Target, the DUF982 domain-containing protein of Rhizobium sp. TH2: MQVIETFWRKPITVRLQNSLQHTFHSLEDTIDFLEKEWPVKFGVHHRRALDLCRAAAKRMVATEAAREALISACLEANMPLVMNFPSSPQQPQPQVLP

Starting binder, a 72-residue minibinder: MKKLSEKELKETKEDLKKLIDEFKKEFPDLLKDGMSKEEFKEVLIEIGEERGIPNFEDGIDDFDEYIESFFS

Here is the predicted structure of the unmutated complex.
């Protein structure tokens, strides 16, 4: 209840197994997704990501450790990172799978 | 400005002990299988930097031995 939302400095976008994109904006959103909507249960990287994101929400680890663990769990579940845009806006790029 | 005062060092050790005890209580699998000892030390160093005490491990004699005392 006393959770203050912690936002990722750069949101993390992945391509779900149904080919739709999902963007993680906060640690709290990420934890909820890991608990309730994760497509693969009992994966080693899934458990680690959940624990590290929970620890980061309690300020017990750096958010970069939780971010790396989330990315590894997404790869374990075949949900690759989507690189939406370059840092410098020029022209839109079509969204394609990596 | 790497050296901590005796007061700052004592407070840092108390904070580390509280953090490690909470890790053991709330995330036992993380300490057991999810992080190496080296990863955990880096986590603690990063938290020290957030508190404005960079490289606090230089101020703790035998930092590795101190950290190992909390692992079984």
């Amino acid at each position: 209840m006393q959770v203050i939302e912690t936002f990722w400095r750069k949101p993390i976008t992945v391509r779900l197994q149904n080919s739709l994109q999902h963007t993680f904006h906060s640690l709290e959103d990420t934890i909820d997704f890991l608990e309730k909507e994760w497509p693969v249960k009992f994966g080693v990287h899934h458990r680690r990501a959940l624990d590290l994101c929970r620890a980061a929400a309690k300020r017990m680890v750096a958010t970069e450790a939780a971010r790396e663990a989330l990315i590894s769990a997404c790869l374990e579940a075949n949900m690759p990172l989507v690189m939406n845009f370059p840092s410098s806006p020029q022209q839109p790029q079509p969204q394609v799978l990596p | 400005m790497k050296k901590l005062s005796e007061k700052e060092l004592k407070e840092t050790k108390e904070d580390l002990k509280k953090l490690i005890d909470e890790f053991k209580k709330e995330f036992p699998d993380l300490l057991k299988d999810g992080m190496s000892k080296e990863e955990f030390k880096e986590v603690l160093i990063e938290i020290g930097e957030e508190r404005g005490i960079p490289n606090f491990e230089d101020g703790i004699d035998d930092f590795d031995e101190y950290i190992e005392s909390f692992f079984s």

The site comprises a helical stretch of the target (R47, R48, D51, L52, R54, A55, K58), the following loop (R59, M60, V61, A62) and the helical residues T63 and E64. Charged side chains surround a nonpolar patch centred on M60 and V61. All structures and effects on binding here come from a predictive model, and none is measured. Each round modifies the current lead, initially the starting binder.

Round 1 makes the swap K18→E in the binder's first helix, where the lysine has no steady contact with the target. Predicted binding is on a par with the current lead, and the swap is dropped. The glutamate also makes no lasting contact, which probably explains why reversing the charge matters so little.

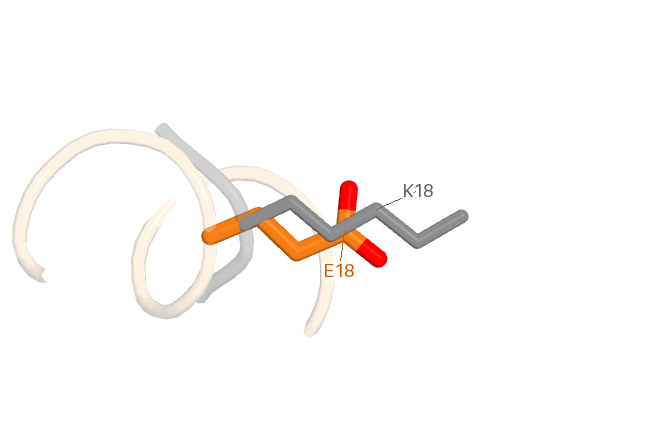
K18→E, with no target residue near enough to draw; close-ups show old side chains in gray, new ones in orange and target residues in blue. Dashes in these pictures mark polar contacts in a single prediction; the text goes by what most predictions agree on, which may be fewer bonds.

Round 2 tests E46→D in the third helix, where the glutamate rests against target A62. Computed affinity roughly matches that of the current lead, which stays. The shorter aspartate only grazes A62, suggesting that this contact contributes little.

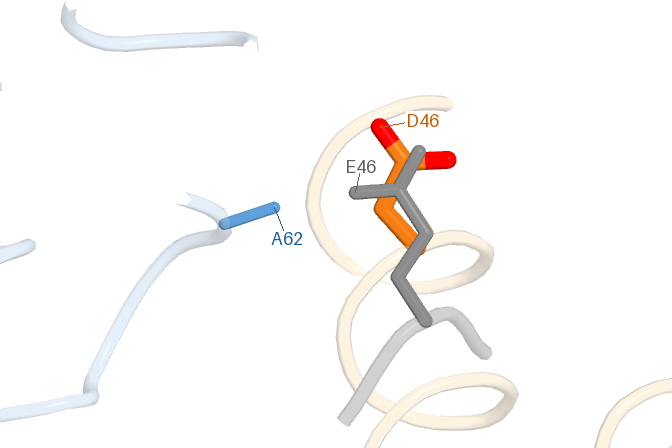
E46→D beside target A62.

Round 3 introduces D29→E in the second helix, replacing an aspartate that forms a salt bridge with target R47. By the model's reckoning, the variant binds about as well as the current lead, and it is not retained. Its pose is uncertain, so whether the bridge survives is unknown.

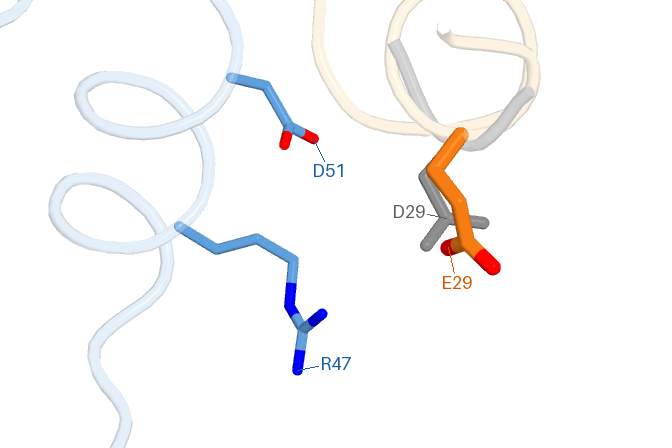
D29→E with target R47 and D51.

Round 4 makes V43→N in the third helix, where the valine packs against target V61. The interface is predicted to bind better, and the variant becomes the current lead. The asparagine keeps the V61 contact and hydrogen-bonds to the backbone of target M60 and A62, while binder M35 gains a contact with target L52. Loops often leave backbone groups unpaired, and satisfying them with a small amide is the likely benefit.

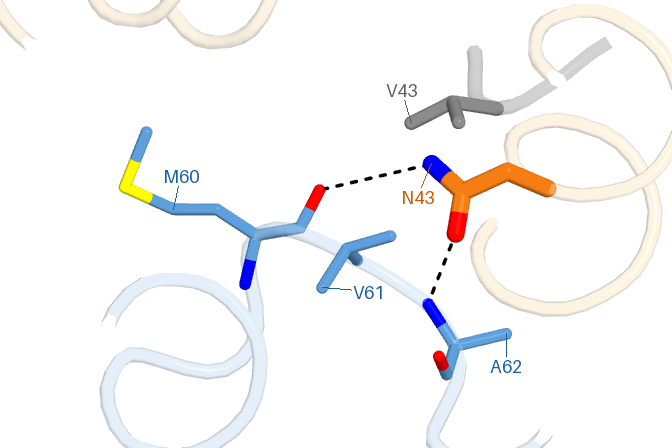
V43→N with target M60, V61 and A62.

Round 5 examines I47→W one helical turn along, where the isoleucine lies against target V61. The computed result is near parity, leaving the current lead unchanged. The tryptophan contacts target V61 and A62 and hydrogen-bonds to the R59 backbone, and binder E50 gains contacts with target A62 and T63. However, binder N43 loses its bond to target M60, and binder M35 leaves target L52. The gains and losses may cancel.

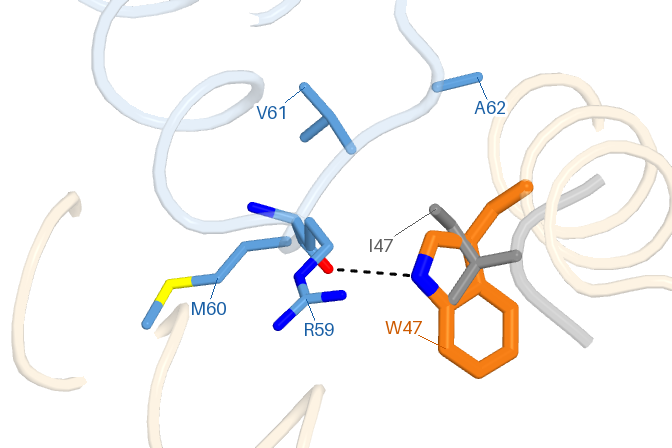
I47→W with target R59, M60, V61 and A62.

Round 6 tests N43→F, replacing the asparagine that touches target V61 and bonds to the loop backbone. Predicted affinity falls far below that of the current lead, and N43 stays. No reliable pose emerges, but a phenyl ring cannot make the amide's hydrogen bonds and may be too bulky here.

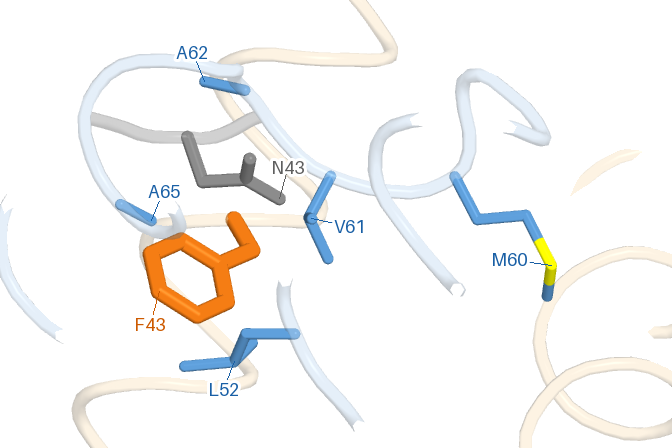
N43→F with target L52, M60, V61, A62 and A65.

Round 7 introduces E22→Y in the first helix, where the glutamate lies against target M60. The model rates the variant a weaker binder than the current lead, and it is discarded. An aromatic ring can pair well with methionine, but this complex is too uncertain to show why the swap fares worse.

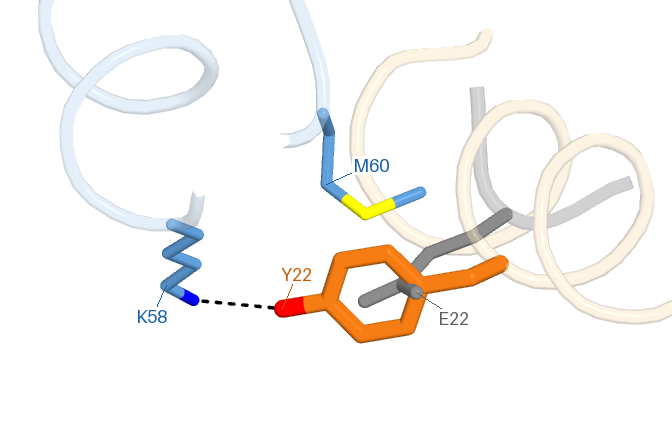
E22→Y with target K58 and M60.

Round 8 makes F27→E in a binder loop, where the phenylalanine packs against target D51, R54, A55 and M60. The interface is expected to bind worse, so F27 is kept. The variant cannot be placed with confidence. Plausibly, glutamate gives up a broad nonpolar surface and brings a negative charge near target D51.

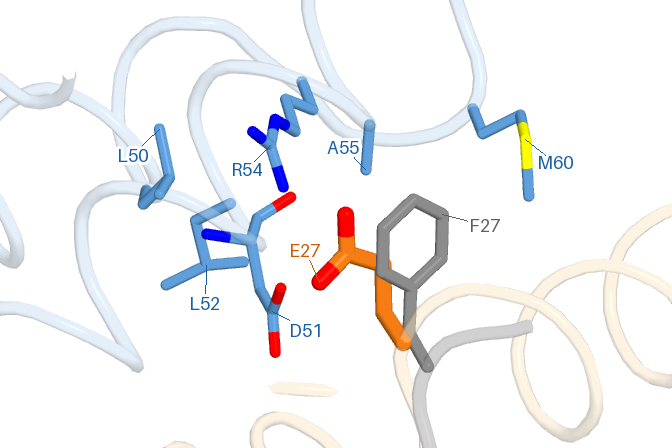
F27→E, laid onto the earlier design's pose, with target D51, R54, A55 and M60 among the residues drawn.

Round 9 examines I47→V, replacing the isoleucine that contacts target V61. The prediction is a gain over the current lead, and the swap is carried forward. Valine touches both target M60 and V61. Binder E50 now packs against target A62 and hydrogen-bonds to the side chain and backbone of T63, although binder M35 loses target L52. Tryptophan brought similar E50 contacts, so valine's advantage may be that it allows them while preserving both N43 backbone bonds.

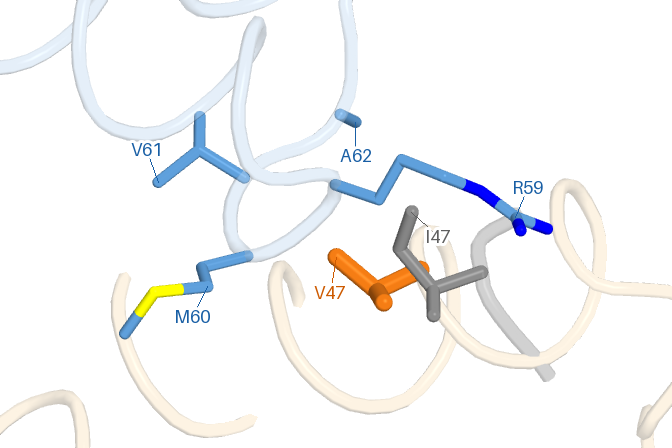
I47→V with target R59, M60, V61 and A62.

Round 10 combines D33→Y and G34→Y in the second helix. The aspartate has no steady target contact, and the glycine's backbone hydrogen-bonds to target R48. Modelled affinity increases, and the double variant becomes the current lead. Y33 makes no lasting contact, whereas Y34 packs against target R47 and R48. An aromatic face suits arginine's flat, charged head and aliphatic stem, which may explain the gain, but the two swaps' contributions are not separated.

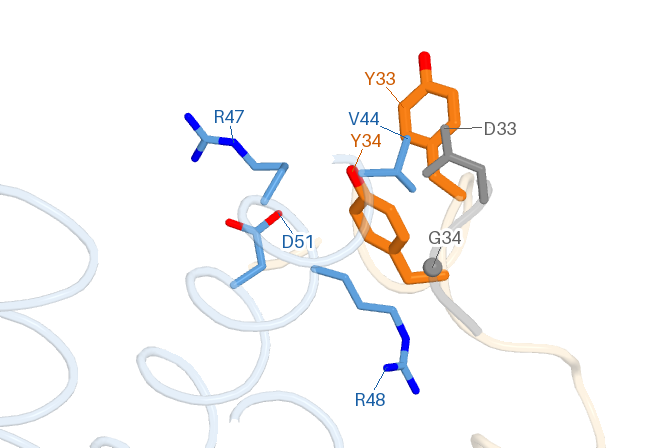
D33→Y and G34→Y with target V44, R47, R48 and D51.

Round 11 pairs N43→M with V47→D. The asparagine bonds to the backbone of target M60 and A62 and touches V61, while the valine contacts M60 and V61. The model judges the variant a much weaker binder than the current lead, and neither swap is kept. No dependable pose is obtained. Losing the amide or placing a charge against the nonpolar patch could each be costly, and the loss cannot be assigned to one.

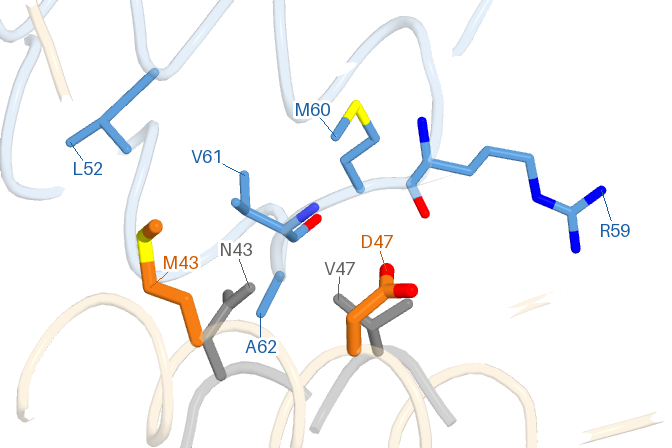
N43→M and V47→D with target L52, R59, M60, V61 and A62.

Round 12 tests R51→K in the third helix. Despite their like charges, this arginine packs against target R59, and it hydrogen-bonds to that residue's backbone. The interface is predicted to bind worse, and the arginine stays. Lysine keeps the packing and the nearby like charge but lacks the hydrogen bond, and binder Y34 loses target R47. The backbone bond may be what makes a positive residue worthwhile here.

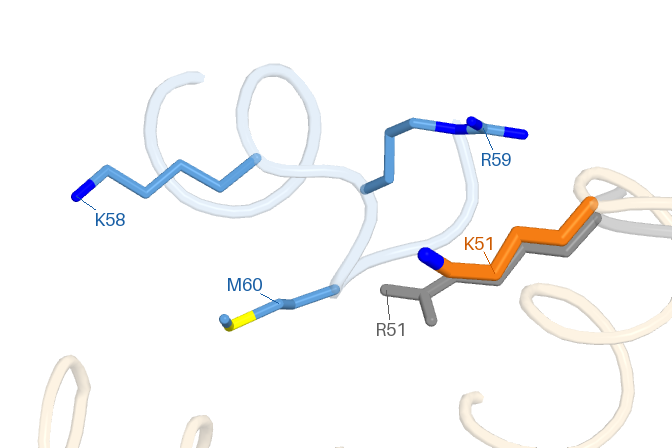
R51→K with target K58, R59 and M60.

Round 13 examines Y34→R, replacing the tyrosine that lies against target R47 and R48. The computed result is a loss relative to the current lead, so the swap is rejected. The new arginine touches both residues, bonds to R48 through its own backbone and forms a salt bridge with target D51. It also puts positive charge close to target R47, and the bridge apparently does not offset this and the missing ring.

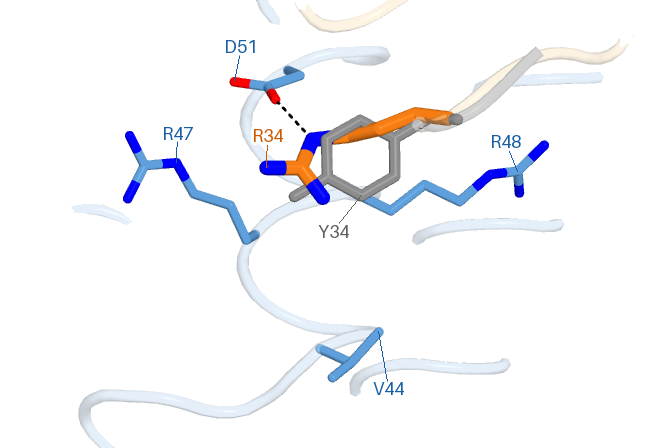
Y34→R with target V44, R47, R48 and D51.

Round 14 makes L30→I in the second helix, where the leucine packs against target D51 and L52. Predicted affinity rises, and the variant takes over as the current lead. Isoleucine keeps the same partners, but binder Y34 trades its contact with target R47 for packing and a hydrogen bond with target D51. The altered branching may help indirectly, by letting the tyrosine settle differently.

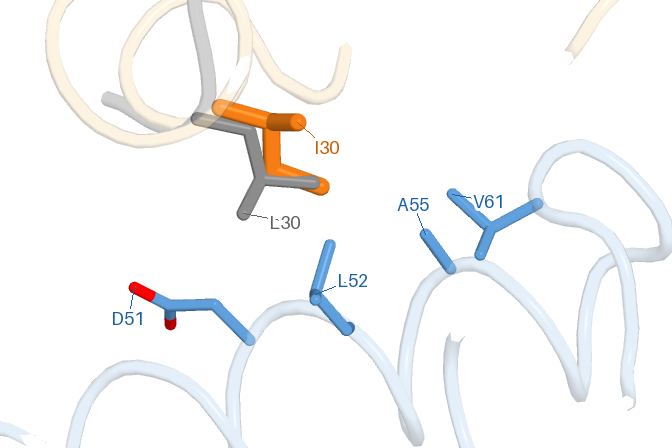
L30→I with target D51, L52, A55 and V61.

Round 15 applies D29→E to this newer background, in which the aspartate has no steady target contact. By the model's estimate, the variant is about as good a binder as the current lead, and it is not adopted. Glutamate is likewise unengaged, consistent with a position indifferent to the choice of acid.

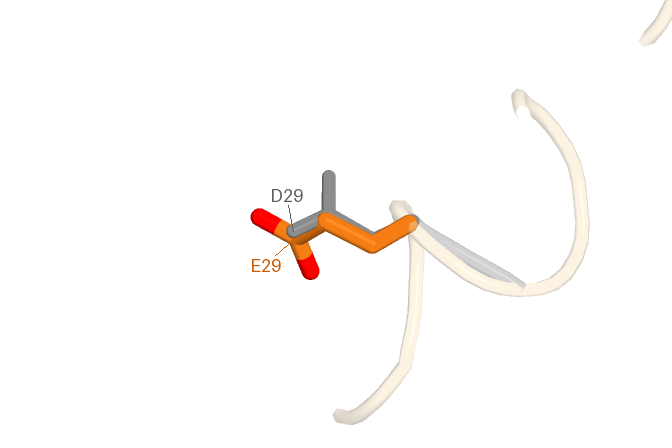
D29→E, with no target residue near enough to draw.

Round 16 introduces F71→L in the fourth helix, where the phenylalanine makes no lasting contact with the target. The interface is computed to bind far worse, and F71 is retained. Leucine does not engage the target either. Elsewhere, binder D29 comes near the like-charged target D51, and binder M35 meets target V61. These changes do not readily explain so large a loss; F71 may support the binder's own fold.

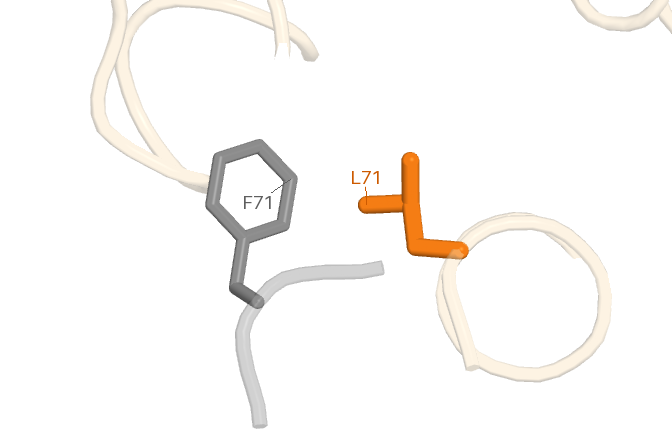
F71→L, with the old binder laid onto the new pose and no target residue near enough to draw.

Round 17 combines F23→V in the first helix with D29→E. The phenylalanine packs against target M60 and V61, and the aspartate has no steady partner. The prediction is a loss relative to the current lead, which stays. V23 reaches only M60, and E29 sits near the negative charge of target D51. Binder I30 loses D51, while binder E26 and Y34 gain target M60 and L52, respectively. Since D29→E alone was neutral on this background, the smaller residue at 23 is the likelier cause, though the swaps may interact.

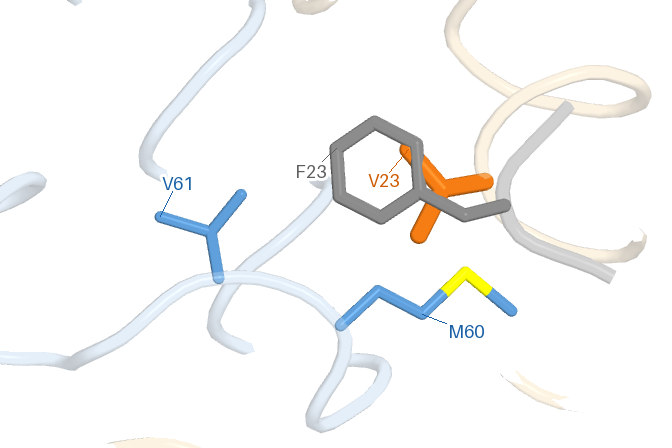
F23→V with target M60 and V61.

Round 18 tests Y34→K, replacing a tyrosine that now packs against target R48 and D51 and hydrogen-bonds to D51. Modelled affinity drops far below that of the current lead, and the swap is discarded. Lysine touches R48, bonds to it through its own backbone and forms a salt bridge with D51, but no longer packs against that aspartate. As with arginine, an ion pair seems a poor substitute for an uncharged ring beside the target's arginines.

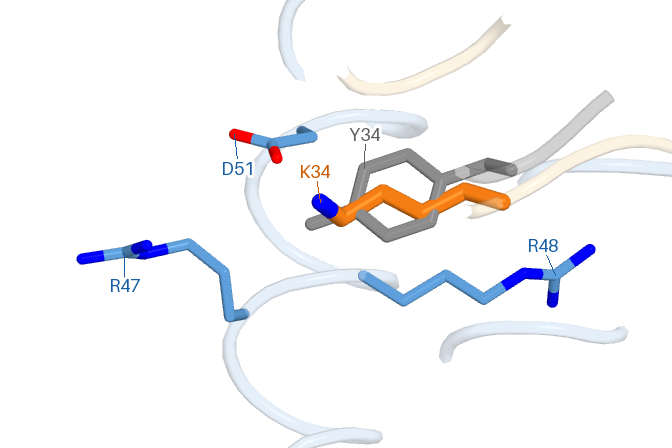
Y34→K with target R47, R48 and D51.

The best design overall is the lead from round 14, carrying L30→I, D33→Y, G34→Y, V43→N and I47→V. It is predicted to bind far better than the starting binder, with a confidently modelled interface.

Final binder: MKKLSEKELKETKEDLKKLIDEFKKEFPDILKYYMSKEEFKENLIEVGEERGIPNFEDGIDDFDEYIESFFS

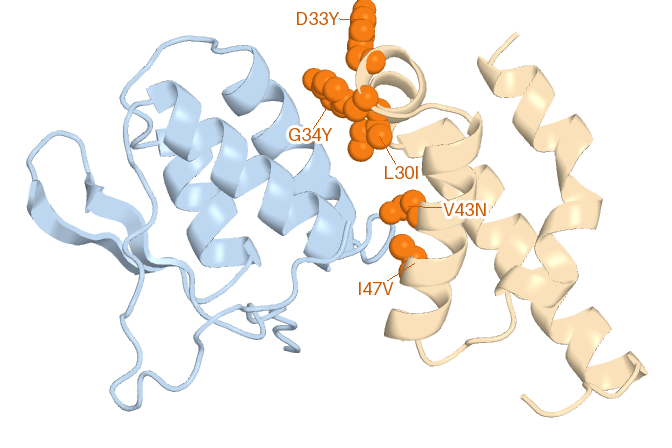
The final complex, with the target in pale blue, the binder in pale orange and side chains that differ from the start as orange spheres.

Against this target, the predictions favor nonpolar cover for the M60 and V61 patch together with hydrogen bonds to the loop's backbone. Binder L19, E22, F23, F27 and V47 supply the cover, with aromatic rings preferred at 23 and 27 and a small branched side chain at 47. The backbone bonds come from a small amide at binder 43 and arginine at binder 51, with binder E50 extending the network to target T63. Along the target helix, the model prefers isoleucine at binder 30 against D51 and L52, and tyrosine at binder 34 against R48 and D51, while binder E26 pairs with target K58.

The predictions disfavor positive charge at binder 34, even when it makes a salt bridge, and lysine at 51. Less certain poses also argue against phenylalanine at 43, tyrosine at 22, glutamate at 27, and methionine at 43 combined with aspartate at 47. Binder positions 18, 29 and 46 tolerate the single swaps tried, but distance from the target does not guarantee freedom: the model strongly favors phenylalanine over leucine at 71.